The target is a BadM/Rrf2 family transcriptional regulator from Campylobacterota, or possibly one domain of it. The binder, a nanobody, meets a site made of helices and adjoining loops.

Target sequence: MLLTRASEYALLSLDKIRKSEQPIGSEQLARELCIPKSFLAKILHNLAKQEILESHRGAQGGFTIKAGMDQISVYDVILAAEGKSPAVFDCTQYAENCPNGSIGGCAISPFLATFQGKIDDFLNELTLDQLFVD

Starting nanobody: EVQLVESGGGQVETGGSLRLSCQASGSVSSIRRMAWFRQRPGKEREFVATIQWRISFTTYGSSVKGRFTISRDNAKSTVYLQMNSLKPEDTAVYYCYAEQRGRRSWGQGTQVTVSS

Predicted complex (target, then binder):
Amino acid sequence: MLLTRASEYALLSLDKIRKSEQPIGSEQLARELCIPKSFLAKILHNLAKQEILESHRGAQGGFTIKAGMDQISVYDVILAAEGKSPAVFDCTQYAENCPNGSIGGCAISPFLATFQGKIDDFLNELTLDQLFVD
Amino acid sequence: EVQLVESGGGQVETGGSLRLSCQASGSVSSIRRMAWFRQRPGKEREFVATIQWRISFTTYGSSVKGRFTISRDNAKSTVYLQMNSLKPEDTAVYYCYAEQRGRRSWGQGTQVTVSS
């Protein structure tokens, strides 16, 4: 499974924020979700940069949902949180990370490409309102 | 389904700039991402740039990064490719691409010719 802690924390944060009547700050979210504060702050910043969240300043500041939950997919959240597409295996990005060690001719490369495509399609079709069931 | 119409191609000298446009029509509400591809003479079609339709995340092919910029205007259902510092190896037919649930759509292409 290639989803990292960044994607996990992004989704958990979005679930918490969507249920709140008020903006939630990163420190409060970090405490409620038991997530490292500095790591979560970076994730929330990236989600706001991509306009999935809106950042509010001031004493009652924090984050609110900006994007429509039926319009944003899990794939979009992963891209925002990770800064890169969700690769199934690291060797698809770097030859030296390939377990086979082959350059230009990995025997399972066609399977990896097909599998990656199926994962991408699934994540792109899964919107946040479909993921988050109350 | 989605129909894609490219425009803005033409002839330009090395070091010049062009801006391509691609307007989508039909079932545009289901577009997930749009992209530009190109096919150079005697070569396979290759990736140039992509933009997510619902967020601003973009990715570029290594040969164009820093010189080309993809952008979008969702209200006009249009994606753009700003091509700067053009080189003769950028000569190609440029294709617009749209991905939507269950379908992939291609434009007919627009020729870009960079003279030396």

Numbering runs sequentially along each chain. All structures and binding changes here are computed predictions, not observations. Swaps are always in the binder, and the residues they touch belong to the target. Each mutant is built from and compared with the reference, the best design so far.

Q: In CDR1, R32 rests against target N124. In CDR2, F57 lies on L79 and G83, its backbone hydrogen-bonded to Q50. What do R32->L and F57->Y do together?

A: Predicted affinity is lower, and the mutant has no reliable pose. The lost charge, the added hydroxyl or both could be responsible.

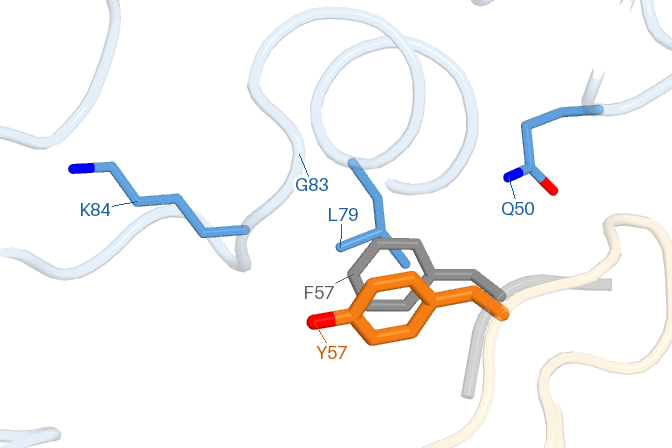
F57->Y near target Q50, L79, G83 and K84, with the old side chain gray, the new one orange and target residues blue. These views use one predicted model apiece and draw its polar contacts as dashes; some don't hold up in repeat predictions, and the text doesn't count them.

Q: R54 in CDR2 forms a salt bridge with target D76. What happens with R54->Y?

A: Predicted affinity is much higher, and this mutant becomes the reference. The pose shifts and Y54 leans on Q71. Binder R32 takes over the D76 salt bridge and hydrogen-bonds to the backbones of Q71 and N124, so the benefit probably comes partly from the rearrangement.

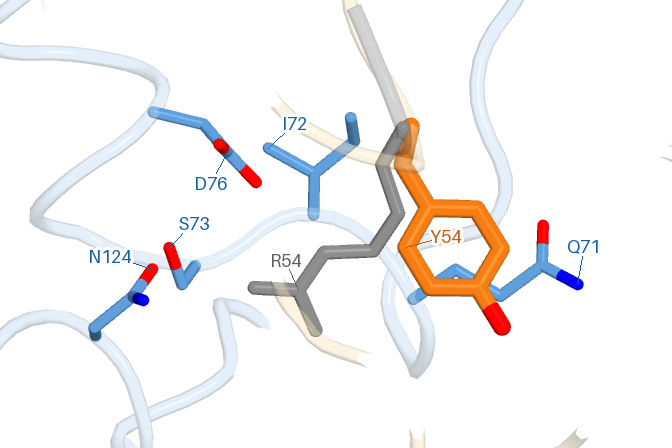
R54->Y near target Q71, D76 and N124.

Q: R32 now makes those polar contacts, while I55 in CDR2 nestles against target Q50, I52, D76 and L79. How about R32->Y with I55->N?

A: Predicted affinity is far lower, with no dependable pose. The pair removes both a salt bridge partner and a hydrophobic side chain, and their effects cannot be separated.

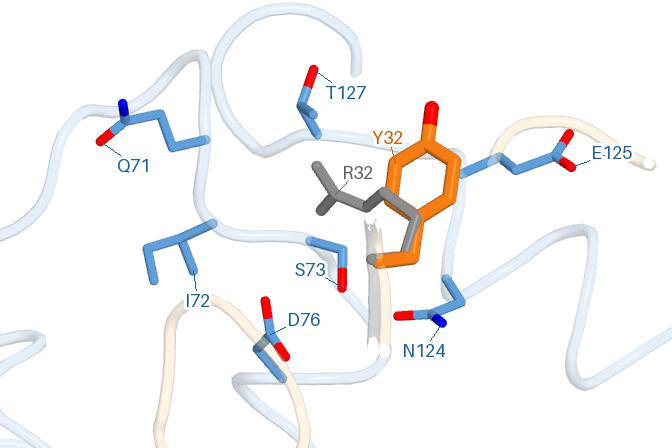
R32->Y overlaid on the reference pose, near target Q71, D76 and N124.

Q: What if I55->K alone changes the side chain touching Q50, I52, D76 and L79?

A: Much lower affinity is predicted, and the binder's placement is uncertain. Although D76 is acidic, the patch beside target I52 and L79 seems to need a compact hydrophobic group.

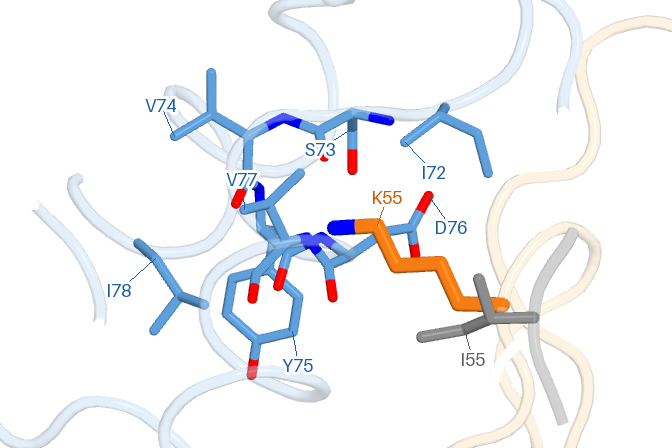
I55->K overlaid on the reference pose, near target S73, Y75 and D76.

Q: Binder Q52 in CDR2 lies against Y75 and L79 and hydrogen-bonds to D76 and N124. What does Q52->R do?

A: Predicted affinity is higher, giving a new reference. R52 keeps the packing and the N124 bond and forms a salt bridge with D76. Arginine probably suits this spot because its long stem packs while its charged tip meets the acid. Elsewhere, binder R32 releases D76 and Q71, F57 leaves K84, and R101 settles on E125.

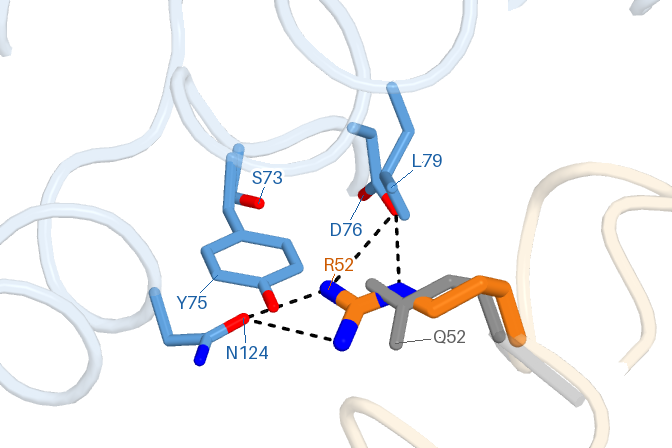
Q52->R near target Y75, D76, L79 and N124.

Q: F57 covers target L79 and G83, with a backbone bond to Q50. What follows from F57->I?

A: This mutant has much lower predicted affinity and no trustworthy pose. Glycine leaves the target backbone exposed, and a flat ring may cover it better than a branched side chain.

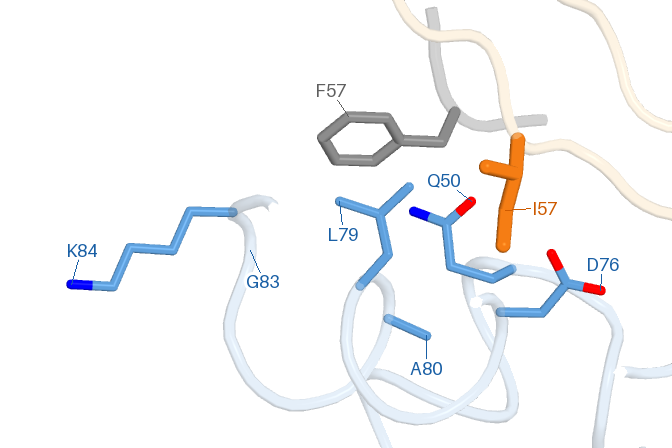
F57->I near target Q50, L79 and G83.

Q: R52 touches Y75, D76, L79 and N124, and R101 in CDR3 rests on E125. How do R52->K and R101->A fare?

A: Predicted affinity is far lower, and no clear pose emerges. Lysine keeps the charge but lacks arginine's broad hydrogen-bonding tip, while alanine is short and uncharged. Either change could matter.

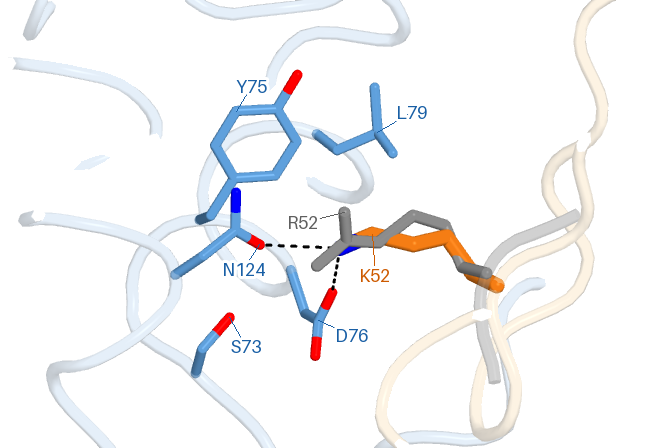
R52->K near target Y75, D76, L79 and N124.

Q: What about R52->G, which removes the side chain touching those four target residues?

A: Predicted affinity is lower. G52 makes no lasting contact and the pose moves, with binder R33 reaching Y75, D76 and N124. This substitute arginine may offset part of the loss.

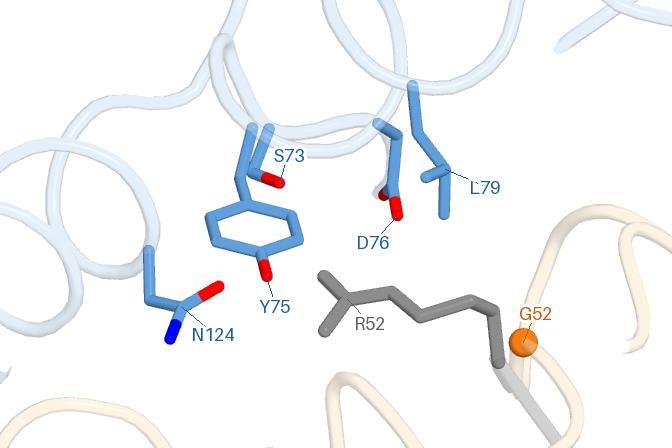
R52->G near target Y75, D76, L79 and N124.

Q: F57 sits over L79 and G83, and G102 in CDR3 just grazes E125. What comes of F57->S with G102->Y?

A: The prediction is much lower affinity, without a reliable pose. Losing the ring is a plausible cause, given the isoleucine result, but added bulk at 102 may contribute.

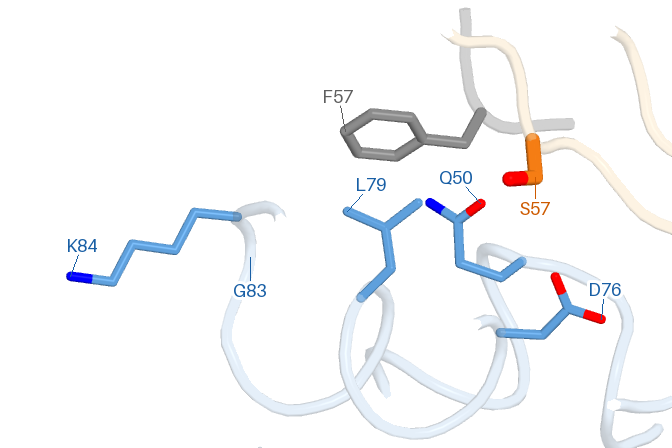
F57->S near target Q50, L79 and G83.

Q: S56 in CDR2 hydrogen-bonds to target Q50 through its backbone. What does S56->N do?

A: Predicted affinity is about the same, and the reference stays. N56 keeps the backbone bond and adds a hydrogen bond to E51, which may be worth little if water competes for it.

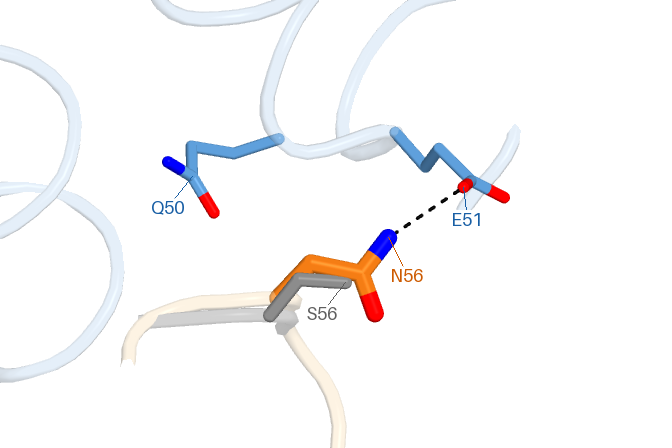
S56->N near target Q50 and E51.

Q: How does F57->L fare in the place where the ring meets L79 and G83?

A: Predicted affinity is much lower, and the pose is unresolved. As with isoleucine, being hydrophobic is apparently not enough.

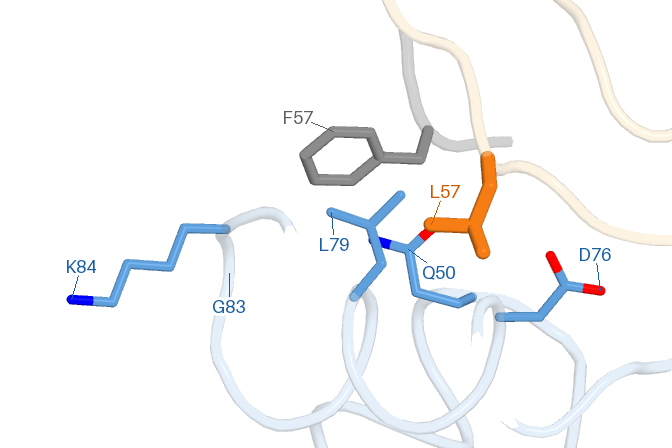
F57->L near target Q50, L79 and G83.

Q: S56 bonds to Q50, and R101 lies against E125. What happens with S56->T and R101->K?

A: Predicted affinity is essentially unchanged, so neither swap is kept. T56 adds another bond to Q50, and K101 still touches E125. Binder E99 gains a hydrogen bond to N124, and the G102 backbone gains one to E125. The extra bonds bring no evident benefit.

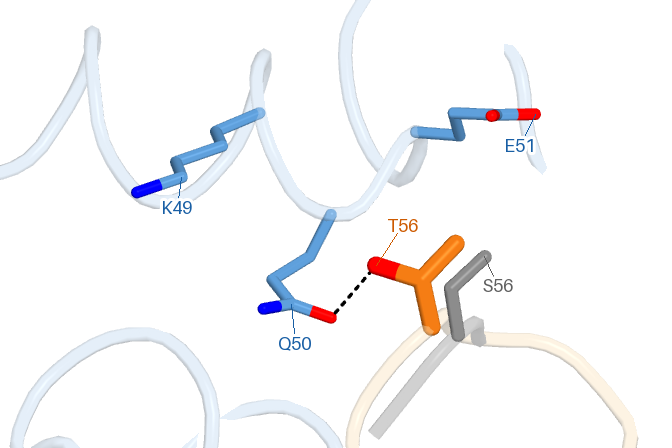
S56->T near target K49, Q50 and E51.

Q: I55 fits against target Q50, I52, D76 and L79. What is the effect of I55->R?

A: Far lower affinity is predicted, with no credible pose. As with lysine, a long charged side chain seems ill suited to this partly hydrophobic patch.

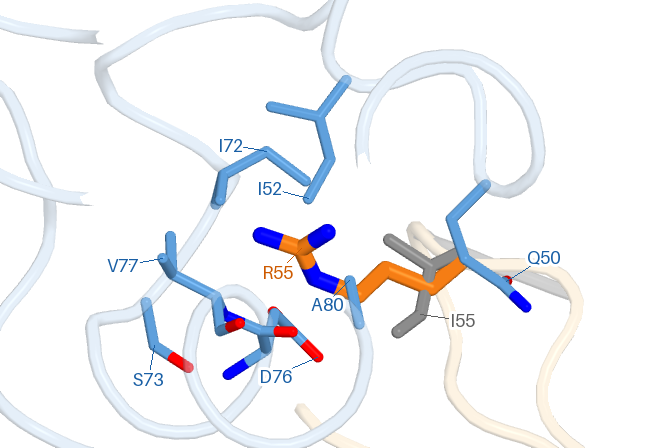
I55->R overlaid on the reference pose, near target Q50, I52 and D76.

Q: R104 in CDR3 forms a salt bridge with target D121. What does R104->K do?

A: Predicted affinity holds roughly level, and the reference stands. K104 has no persistent contact, while the binder's G102 backbone bonds to E125. The salt bridge may contribute little, or the new bond may compensate.

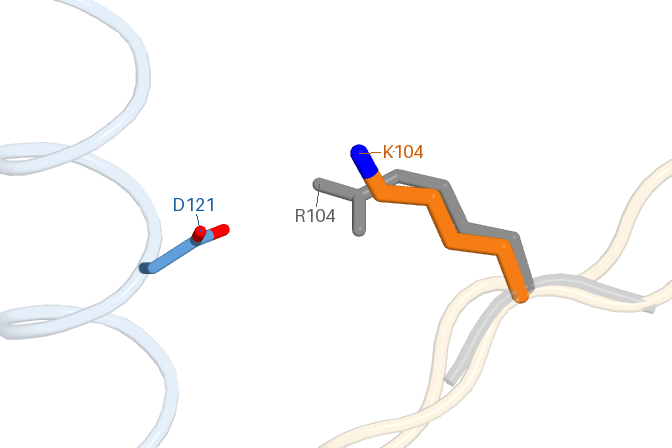
R104->K near target D121.

Q: S56 has its backbone bond to Q50, and G102 brushes E125. What about S56->G with G102->R?

A: Predicted affinity is much lower. G56 loses the bond and scarcely reaches Q50, and R102 finds no stable partner. Glycine may loosen CDR2, or arginine may disturb CDR3.

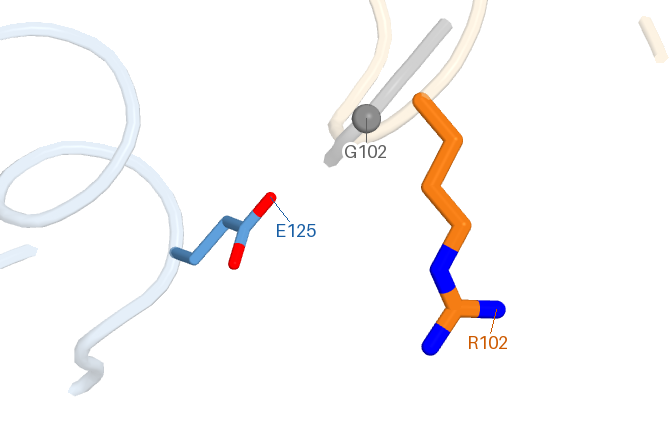
G102->R near target E125.

Q: R52 pairs with D76 and touches Y75, L79 and N124, while F57 covers L79 and G83. How do R52->Q and F57->L fare together?

A: The pair gives far lower predicted affinity and no reliable pose. This fits earlier results, since glutamine at 52 trailed arginine and leucine at 57 was costly alone.

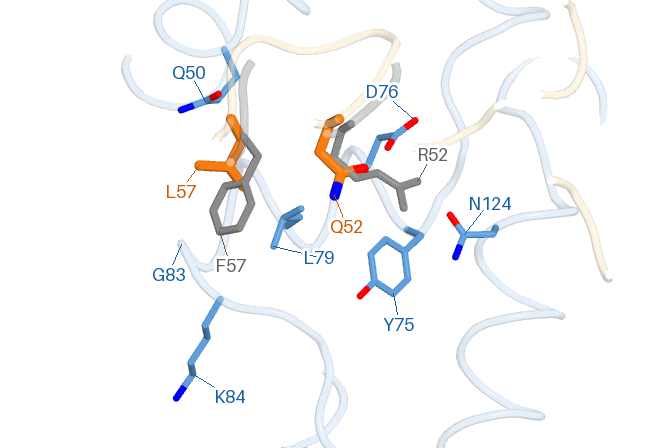
R52->Q and F57->L near target Y75, D76, L79 and G83.

Q: R32 rests on N124 and bonds to its backbone, while its CDR1 neighbor R33 has no steady contact. What do R32->Y and R33->N do?

A: Predicted affinity is higher, and this mutant becomes the reference. Y32 packs against N124, N33 stays clear of the target, and an unfavorable approach between binder E99 and target D121, both acidic, disappears. That relief may help, but neither swap can be credited alone. Unlike the earlier R32->Y mutant, this one keeps I55 and has R52 to pair with D76.

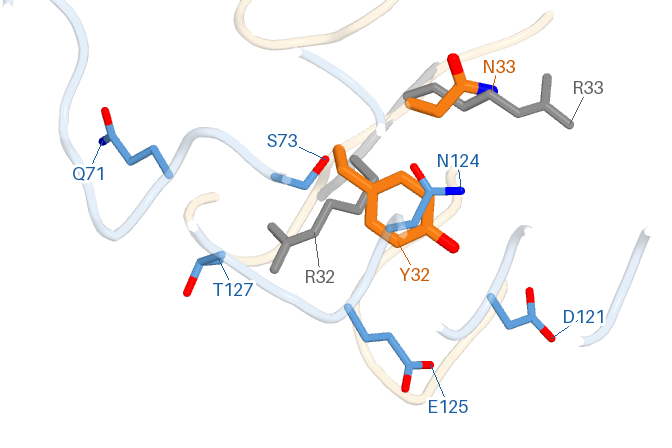
R32->Y and R33->N near target Q71, D121, N124 and E125.

Q: F57 still lies on L79 and G83. What happens with F57->R?

A: Predicted affinity is much lower, and the pose is uncertain. A flexible, charged side chain is probably a poor cover for this nonpolar surface.

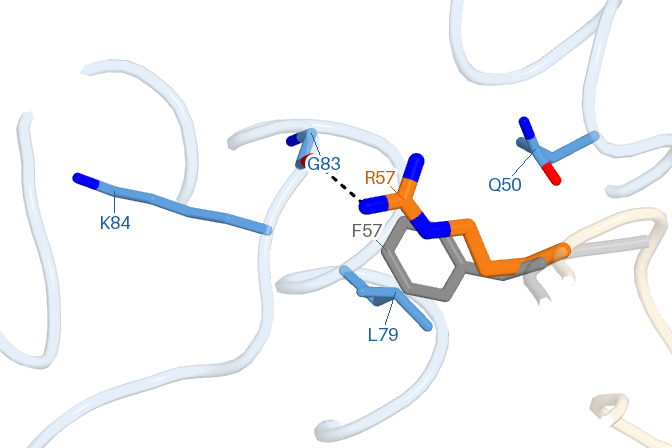
F57->R near target Q50, L79 and G83.

The best design overall carries R32->Y, R33->N, Q52->R and R54->Y. Its predicted affinity is much higher than that of the starting nanobody, and its interface is modelled with confidence.

Final nanobody: EVQLVESGGGQVETGGSLRLSCQASGSVSSIYNMAWFRQRPGKEREFVATIRWYISFTTYGSSVKGRFTISRDNAKSTVYLQMNSLKPEDTAVYYCYAEQRGRRSWGQGTQVTVSS

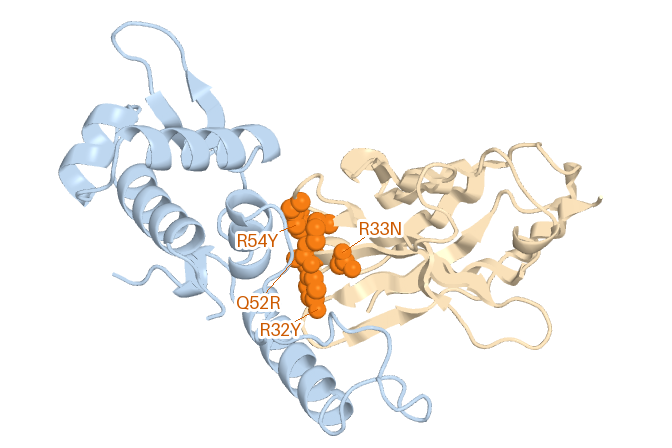
The final complex, with the target pale blue, the binder pale orange and side chains that differ from the start as orange spheres.

For this target, the predictions favor an interface built around CDR2. They favor arginine at binder position 52 to pair with D76, bond to N124 and pack on Y75 and L79, and tyrosine at 54 against Q71. Isoleucine at 55 suits the patch by target I52 and L79, and phenylalanine at 57 covers L79 and G83. Position 56 accepts serine, asparagine or threonine, each keeping the backbone bond to Q50.

Around this core, tyrosine at 32, against N124, is favored together with asparagine at 33. Arginines at 101 and 104 meet E125 and D121, though mutants with lysine at either position fare about as well.

The predictions argue against charged side chains at 55, replacing the phenylalanine at 57, and shortening the arginine at 52. Glycine at 56 and bulky residues at 102 are also suspect, though these appear only in paired swaps.